# Designing a minibinder against an ArsR-type helix-turn-helix protein

A lone histidine stood among the largely nonpolar, helical residues of the binding site on the target, an HTH arsR-type domain-containing protein from Alphaproteobacteria.

Target sequence: MAQQDRLEAMALEAHAEAAESFLRSIANRYRLMALCLLVEGEIPAGELSRRLGISQSNLSRRLGMLRDEGLVATRREATTIYDAIASERVRTILQTLHGMFCTNAG

Starting binder sequence: MFDEAFDEVMAELLKGLTEAQRAFLRENRENFKQFIRQLNDIFSGKVDEVMKATEGESPERRRRAFKAIIRILIRGLLAVVKVIVDGESD

Predicted structure:
């Protein structure tokens, strides 16, 4: 009885894994702040790191999980690398978070 | 069904939070509900798989399965809330 209930719970968790993985990937201060900025549009990586107060290499490491989850993509144009939200569907989800967590100084 | 599952699970999980965390969730309850709904819709393939696997089951079992999915989503949201309310993440 108890073991069967645990197996059902584990199976249900596997079915929700993608959503849980997404939420875990944004449960970090710098990752959340980066997404808040990118919701408004793509940003050159140098500018994004400056606004976050960290180096570009530090930013790249912190964004690795978001790239692995398909939430952020990069685009190269000449010598400039831009960070952007990967899809409009992801952007829509993040817009709800933006209003709650992403206070901007005007 | 969604609204009822969200409300029931949220009531269960609020008990394990600090008062600051609970206050933040109360102030943003509708936004959190909408966010979980959007996540449920975007990952609907997983939810649809569970609902199809329980097709022909009793209504109570189907509701329990759906509620379990909503619980997983809300636990994930609470991890984000803790980062925001506690003000620090490493």
């Amino acid at each position: 009885m108890a073991q069967q209930d645990r197996l059902e719970a584990m199976a249900l968790e596997a079915h929700a894994e993608a959503a849980e993985s997404f939420l875990r990937s944004i449960a970090n201060r710098y990752r959340l702040m980066a997404l808040c900025l990118l919701v408004e549009g793509e940003i050159p990586a140098g500018e994004l790191s400056r606004r976050l107060g960290i180096s570009q290499s530090n930013l790249s490491r912190r964004l690795g999980m978001l790239r692995d989850e398909g939430l952020v993509a990069t685009r190269r144009e000449a010598t400039t690398i831009y960070d952007a939200i990967a899809s409009e569907r992801v952007r829509t989800i993040l817009q709800t978070l933006h209003g709650m967590f992403c206070t901007n100084a005007g | 069904m969604f609204d009822e599952a969200f409300d029931e699970v949220m009531a269960e999980l609020l008990k394990g939070l600090t008062e600051a965390q609970r206050a933040f969730l109360r102030e943003n309850r509708e936004n959190f509900k909408q966010f979980i709904r959007q996540l449920n819709d975007i990952f609907s393939g997983k939810v649809d798989e569970v609902m199809k696997a329980t097709e022909g089951e009793s209504p109570e079992r189907r509701r329990r399965a759906f509620k379990a999915i909503i619980r997983i989503l809300i636990r994930g949201l609470l991890a984000v809330v803790k980062v925001i309310v506690d003000g620090e993440s490493d």

The 90-residue binder faced the target mainly with its second and third helices. All structures and outcomes here were computed, so however reasonable the effects on binding look, none was measured. Each candidate was made from the best design so far, called the reference, and compared with it. Mutated residues always belonged to the binder, and the partners they touched to the target.

1. Valine 50 to alanine was paired with isoleucine 72 to glutamine. Val50, in helix 2, had rested on the target's Leu12, and Ile72, in helix 3, on Ala16 and Glu20. The candidate scored level with the reference and was set aside. Ala50 had no lasting partner, Gln72 kept only Ala16, and the binder's Lys46 left His15, suggesting that the lost contacts contributed little.

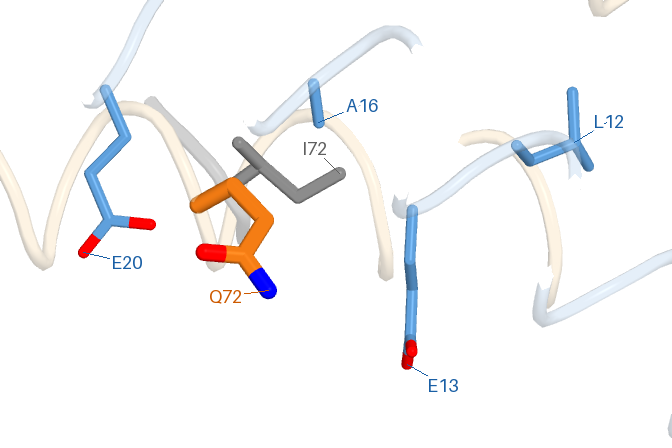
Isoleucine 72 (gray) to glutamine (orange), with the target's Leu12, Glu13, Ala16 and Glu20 in blue. Each close-up shows one of several predicted models, with close polar atoms joined by dashes; the description keeps to bonds found in a majority of the models.

2. Isoleucine 42 to glutamate came with glycine 76 to tryptophan. In helix 2, Ile42 had packed against the target's Arg89 and Ile93, while Gly76 in helix 3 had grazed Leu23. This pair scored below the reference and was dropped. The complex could not be modelled reliably. A charge beside Ile93 or a bulky ring in glycine's small space could each have been responsible.

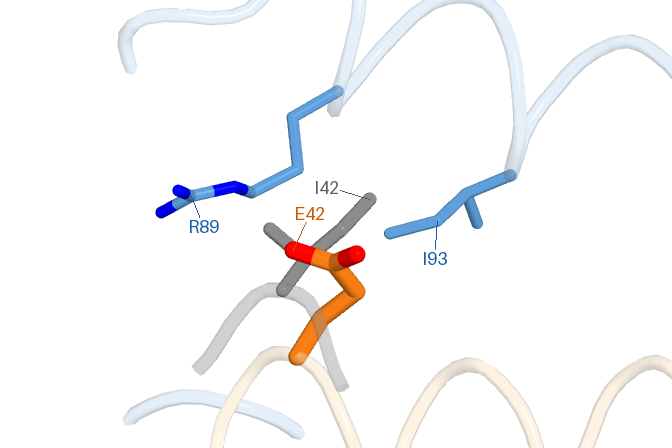
Isoleucine 42 to glutamate, beside the target's Arg89 and Ile93.

3. Glutamate 57 to alanine altered a loop residue with no stable target contact. The score was essentially unchanged, and the reference stayed. Ala57 also lacked a partner, which probably explained the indifference. Elsewhere, the binder's Val50 gained Ala11 and its Ile72 lost Glu20.

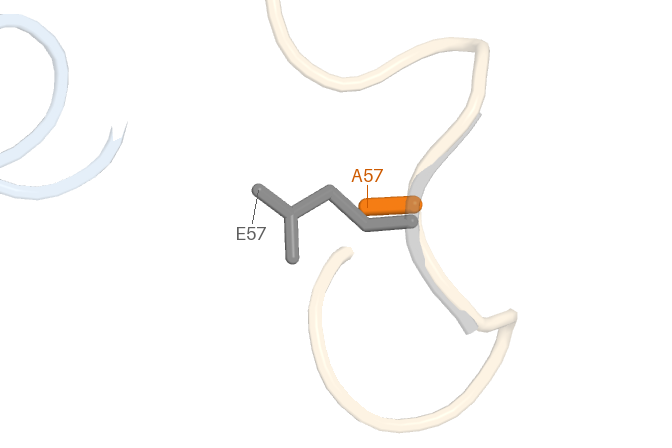
Glutamate 57 to alanine, with the old binder overlaid on the new pose and no target residue near enough to draw.

4. Helix 2 received phenylalanine 32 to serine and glutamate 49 to leucine. Phe32 had lain against the target's Met100 and Phe101, whereas Glu49 had no regular partner. Scoring on a par with the reference, the candidate was not kept. Ser32 only brushed Met100, and Leu49 remained unengaged. The binder's Phe24 switched from Phe101 to Met100, perhaps partly covering for the missing ring.

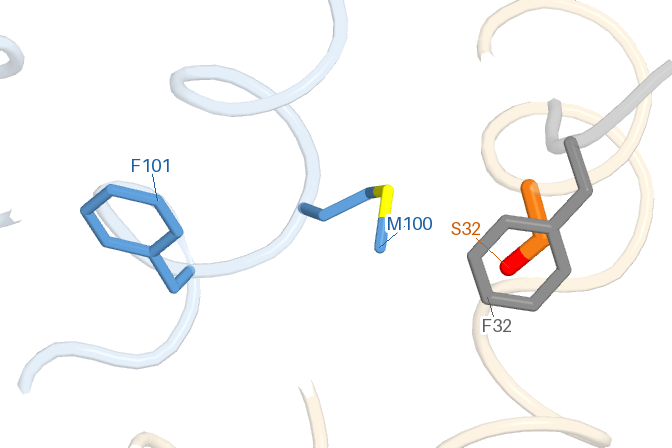
Phenylalanine 32 to serine, near the target's Met100 and Phe101.

5. Glutamine 38 to methionine replaced a helix 2 residue that had hydrogen-bonded to the target's Thr96. It scored about the same, leaving the reference in place. Met38 lay against Ile93 and Thr96, so nonpolar packing may have offset the lost hydrogen bond.

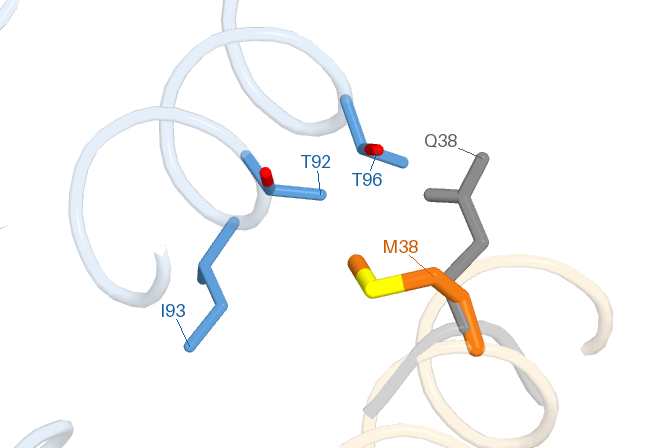
Glutamine 38 to methionine by the target's Thr92, Ile93 and Thr96, with the old binder overlaid on the new pose.

6. Valine 80 to isoleucine enlarged a helix 3 side chain that had touched the target's Ile26, Ala27 and Phe101. The result was a near tie, and valine was retained. Ile80 held Ile26 and Ala27 but lost Phe101, while the binder's Asp90 formed a salt bridge with Arg62. The extra carbon apparently fitted without offering any net benefit.

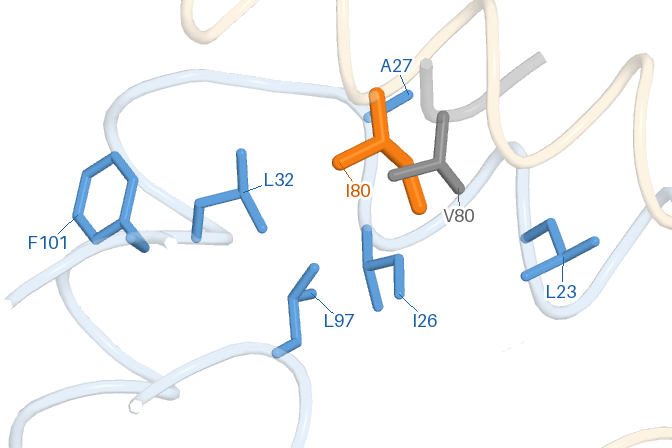
Valine 80 to isoleucine, among the target's Leu23, Ile26, Ala27, Leu32, Leu97 and Phe101.

7. Isoleucine 42 to phenylalanine was combined with glutamate 57 to alanine. Ile42 had leaned on the target's Arg89 and Ile93, and Glu57 had been unengaged. The candidate scored above the reference and replaced it. Phe42 kept both partners and added a backbone hydrogen bond with Arg89. Ala57 skimmed Glu8, and the binder's Val50 and Thr54 gained Ala11 and Glu8, respectively. Since the loop mutation alone had been neutral, the ring was the likelier cause, perhaps because its broad face suited the long arginine side chain and the nearby isoleucine.

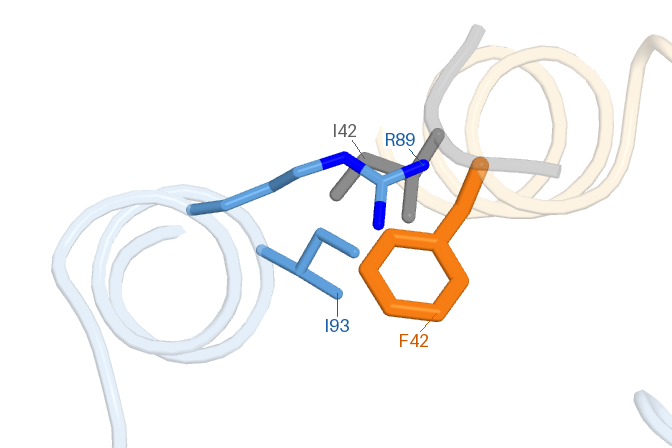
Isoleucine 42 to phenylalanine, beside the target's Arg89 and Ile93.

8. Glutamate 88 to lysine reversed a charge in the binder's terminal loop, where Glu88 had just reached the target's Arg29. The score hardly moved, so the mutation was not adopted. Lys88 made no persistent contact, and any attraction between the glutamate and arginine had presumably counted for little.

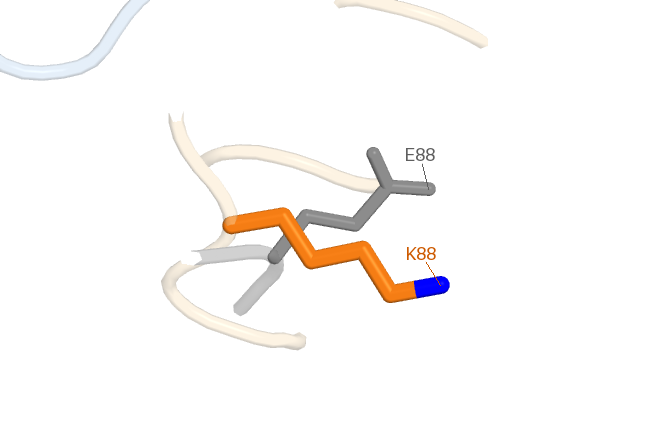
Glutamate 88 to lysine, with no target residue near enough to draw.

9. Glutamine 38 to methionine was next tried with valine 47 to methionine, also in helix 2. Gln38 had touched the target's Ile93 and hydrogen-bonded to Thr96, while Val47 had grazed His15. Together they scored below the reference and were discarded. Met38 touched only Thr96, and Met47 found no steady partner. Candidate 5 cast suspicion on Met47, but Met38 had reached Ile93 in that earlier background, so either mutation could have contributed.

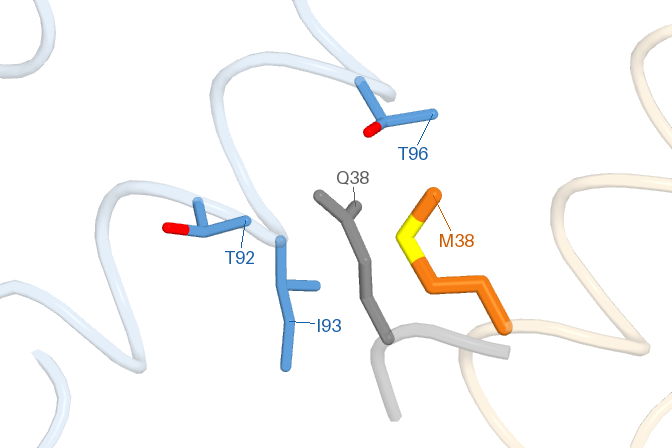
Glutamine 38 to methionine, near the target's Thr92, Ile93 and Thr96.

10. Phenylalanine 24 to aspartate changed a helix 2 ring that had rested against the target's Phe101. This candidate scored below the reference, and Phe24 stayed. No dependable binding arrangement emerged, leaving no new contacts to inspect. A short, charged side chain was probably ill suited to this oily patch, though it might also have disturbed the binder's own fold.

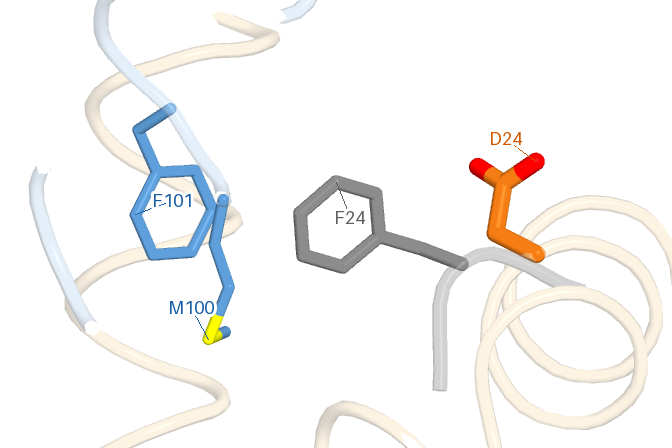
Phenylalanine 24 to aspartate, with the target's Met100 and Phe101.

11. Aspartate 41 to leucine removed a helix 2 charge that had been in glancing contact with the target's Arg89. It scored even with the reference and went no further. Leu41 did not settle against the target, and the binder's Val50 lost Ala11 and Leu12. As in candidate 1, the packing of Val50 seemed dispensable.

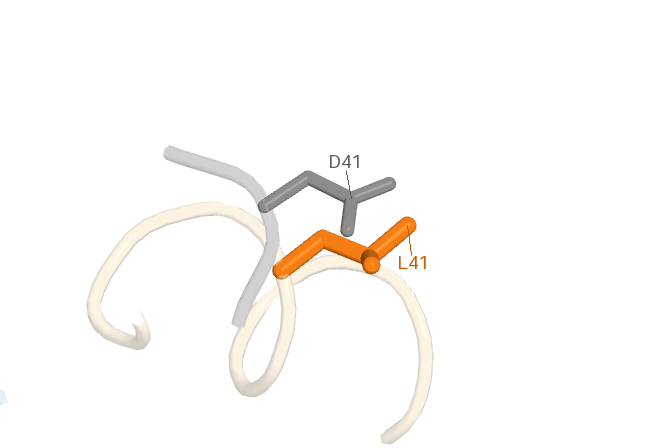
Aspartate 41 to leucine, with no target residue within drawing range.

12. Lysine 46 to aspartate accompanied alanine 65 to isoleucine. Lys46 in helix 2 had lain against the target's His15, and Ala65 in helix 3 had brushed Glu8 and Leu12. The score was comparable, and neither mutation was kept. Asp46 still met His15, while Ile65 only skimmed Glu8. The target's Leu12 exchanged the binder's Val50 for Ile72. Contact with the histidine apparently tolerated either charge.

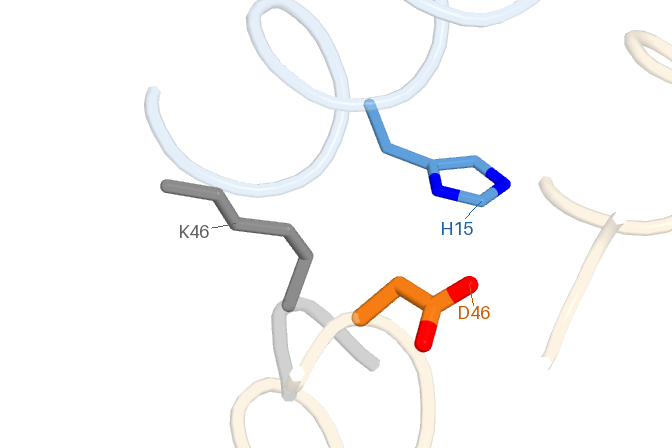
Lysine 46 to aspartate by the target's His15, with the old binder overlaid on the new pose.

13. Phenylalanine 42 to tyrosine was joined by isoleucine 69 to tyrosine. Phe42 had covered the target's Arg89 and Ile93, with a backbone hydrogen bond to the former, and Ile69 in helix 3 had touched Leu12. The pair scored above the reference, and both were carried forward. Tyr42 lacked that hydrogen bond but extended its packing to Val90, while Tyr69 spanned Leu12, His15 and Ala16. Broader coverage plausibly helped, although this comparison could not separate the two tyrosines.

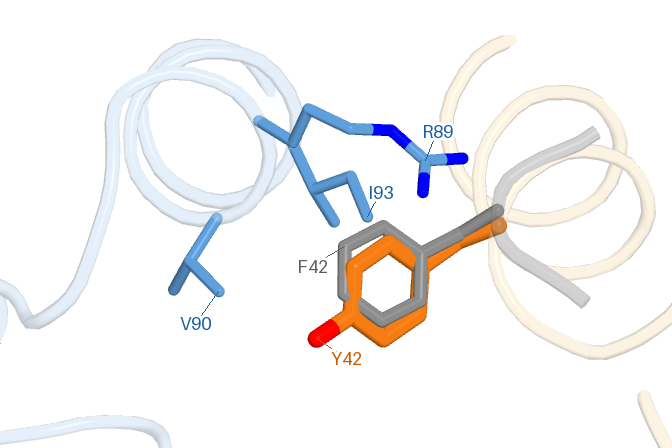
Phenylalanine 42 to tyrosine, with the target's Arg89, Val90 and Ile93.

14. Leucine 39 to aspartate altered a helix 2 residue that had nestled against the target's Phe22 and Leu23. The score fell below that of the reference, which was retained. Asp39 made no stable contact, and among other shifts the binder's Gln38 lost Ile93, its Tyr42 lost Val90 and its Phe43 lost Ala18. Stripping water from a carboxylate is costly, which likely made aspartate a poor substitute on this hydrophobic surface.

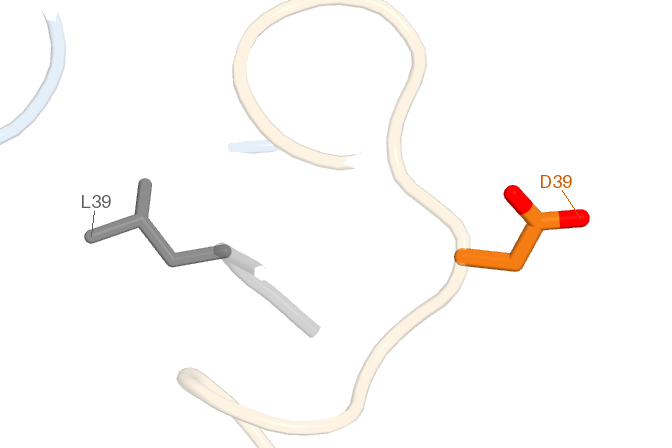
Leucine 39 to aspartate, with the old binder overlaid on the new pose and no target residue close enough to show.

15. Tyrosine 69 to isoleucine restored the starting residue where the ring had touched the target's Leu12, His15 and Ala16. It scored above the reference and took its place. Ile69 now touched only His15, while the binder's Lys46 gained Ala14 and its Ala53 gained Leu7 and Glu8. The smaller side chain may have let helix 2 settle closer. Because this design differed from candidate 7 only at position 42, the gain in candidate 13 could now be traced to Tyr42.

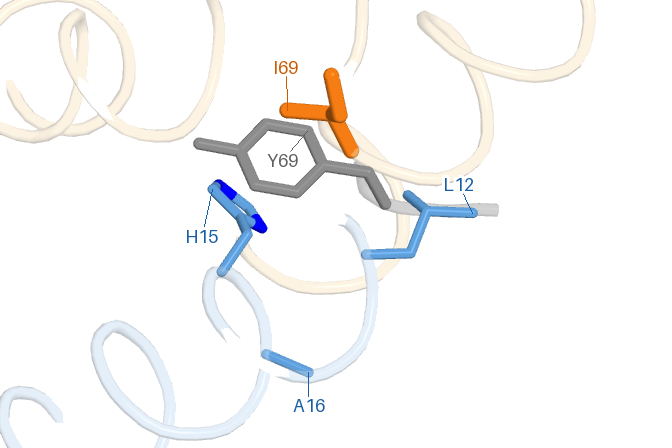
Tyrosine 69 to isoleucine, near the target's Leu12, His15 and Ala16.

16. Leucine 77 to alanine shortened a helix 3 side chain that had pressed on the target's Phe101. Scoring above the reference, this candidate became the new one. Ala77 merely grazed Leu23, but the binder's Phe35 gained Leu23, its Ile72 gained Leu12 and its Val80 gained Leu97. Meanwhile, the binder's Phe24, Phe32 and Phe35 lost Phe101, Met100 and Thr96, respectively. Removing bulk may have let the helices seat better, though this mixed exchange did not clearly explain the result.

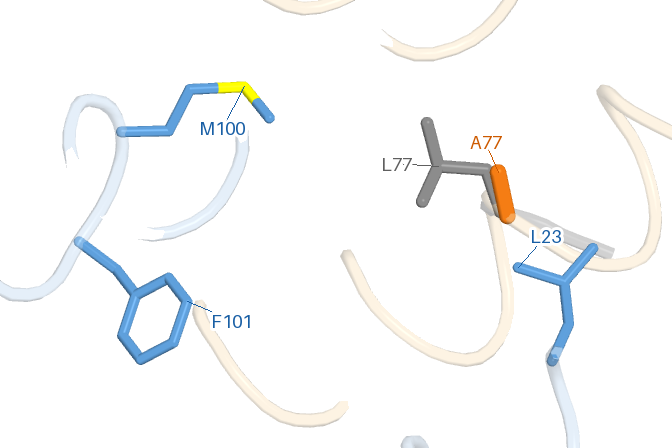
Leucine 77 to alanine, with the target's Leu23, Met100 and Phe101.

17. Glutamine 34 to lysine and lysine 46 to aspartate were made together in helix 2. Gln34 had touched the target's Thr96, and Lys46 had stretched along Ala14, His15 and Ala18. The candidate roughly matched the reference's score and was passed over. Lys34 kept Thr96 and Asp46 kept only His15. That histidine also gained packing from the binder's Phe43 and a backbone hydrogen bond with its Ile69, possibly compensating for aspartate's shorter reach.

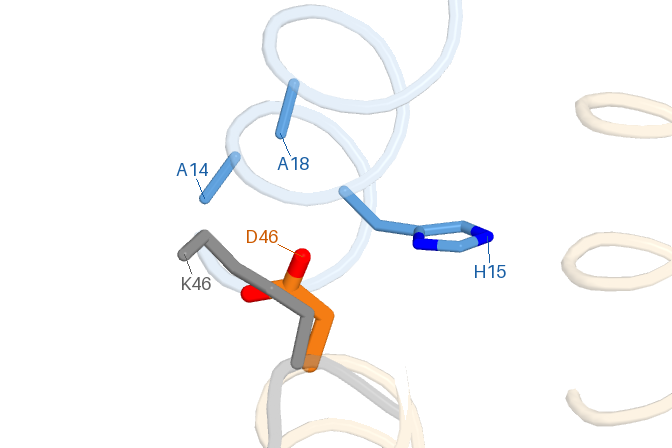
Lysine 46 to aspartate, beside the target's Ala14, His15 and Ala18.

18. Glutamine 34 to lysine was tested alone, again replacing a residue that had rested on the target's Thr96. It scored level with the reference and was not carried forward. Lys34 preserved the contact, probably because both side chains offered a similar hydrocarbon stem.

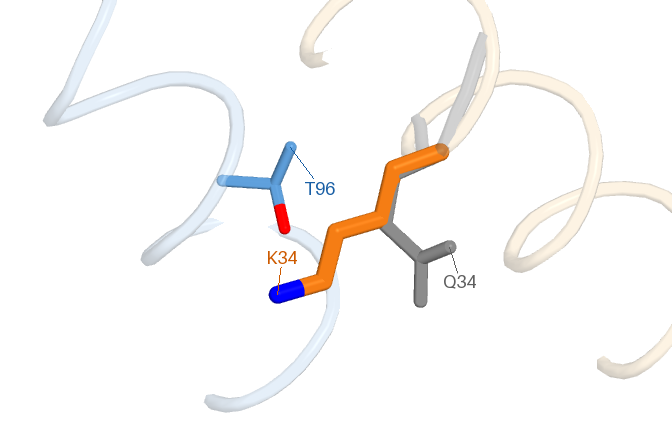
Glutamine 34 to lysine, next to the target's Thr96.

The best design overall was candidate 16, which scored far above the start and had a confidently predicted interface. It carried isoleucine 42 to tyrosine, glutamate 57 to alanine and leucine 77 to alanine.

Final binder sequence: MFDEAFDEVMAELLKGLTEAQRAFLRENRENFKQFIRQLNDYFSGKVDEVMKATEGASPERRRRAFKAIIRILIRGALAVVKVIVDGESD

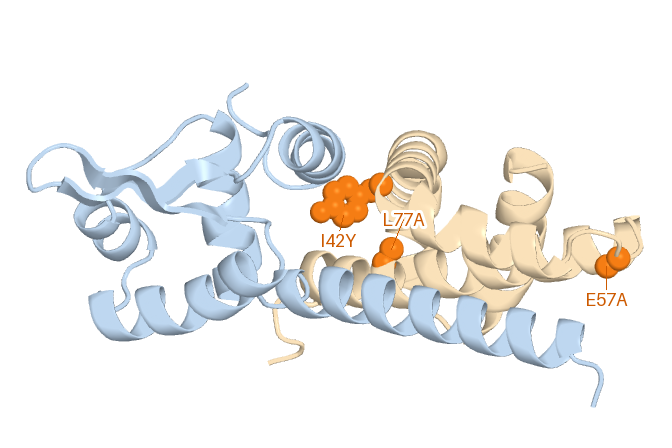
The whole final complex, with the target in pale blue, the binder in pale orange and the side chains that differ from the start as orange spheres.

The predictions favored a hydrophobic face on binder helix 2, where Phe35, Leu39 and Phe43 covered the target's surface around Phe22, Leu23 and Ile93. At position 42 they preferred an aromatic ring, with tyrosine best among those tried, reaching the target's Phe22, Arg89, Val90 and Ile93. The binder's Phe24 supplied another ring near the target's Met100. On helix 3, the predictions favored a small alanine over leucine at 77 and isoleucine over tyrosine at 69, while Val80 and Val83 provided nonpolar packing around the target's Ala27 and Leu32.

Binder positions 34, 41, 46, 57 and 88 tolerated changes of charge with little predicted effect. The clearest thing to avoid was aspartate in place of the hydrophobic residue at 24 or 39. Glutamate at 42 with tryptophan at 76, and methionines at both 38 and 47, were disfavored as pairs. Overall, the modelled binding was best with an uncharged central patch, a large ring at 42 and little bulk at 77.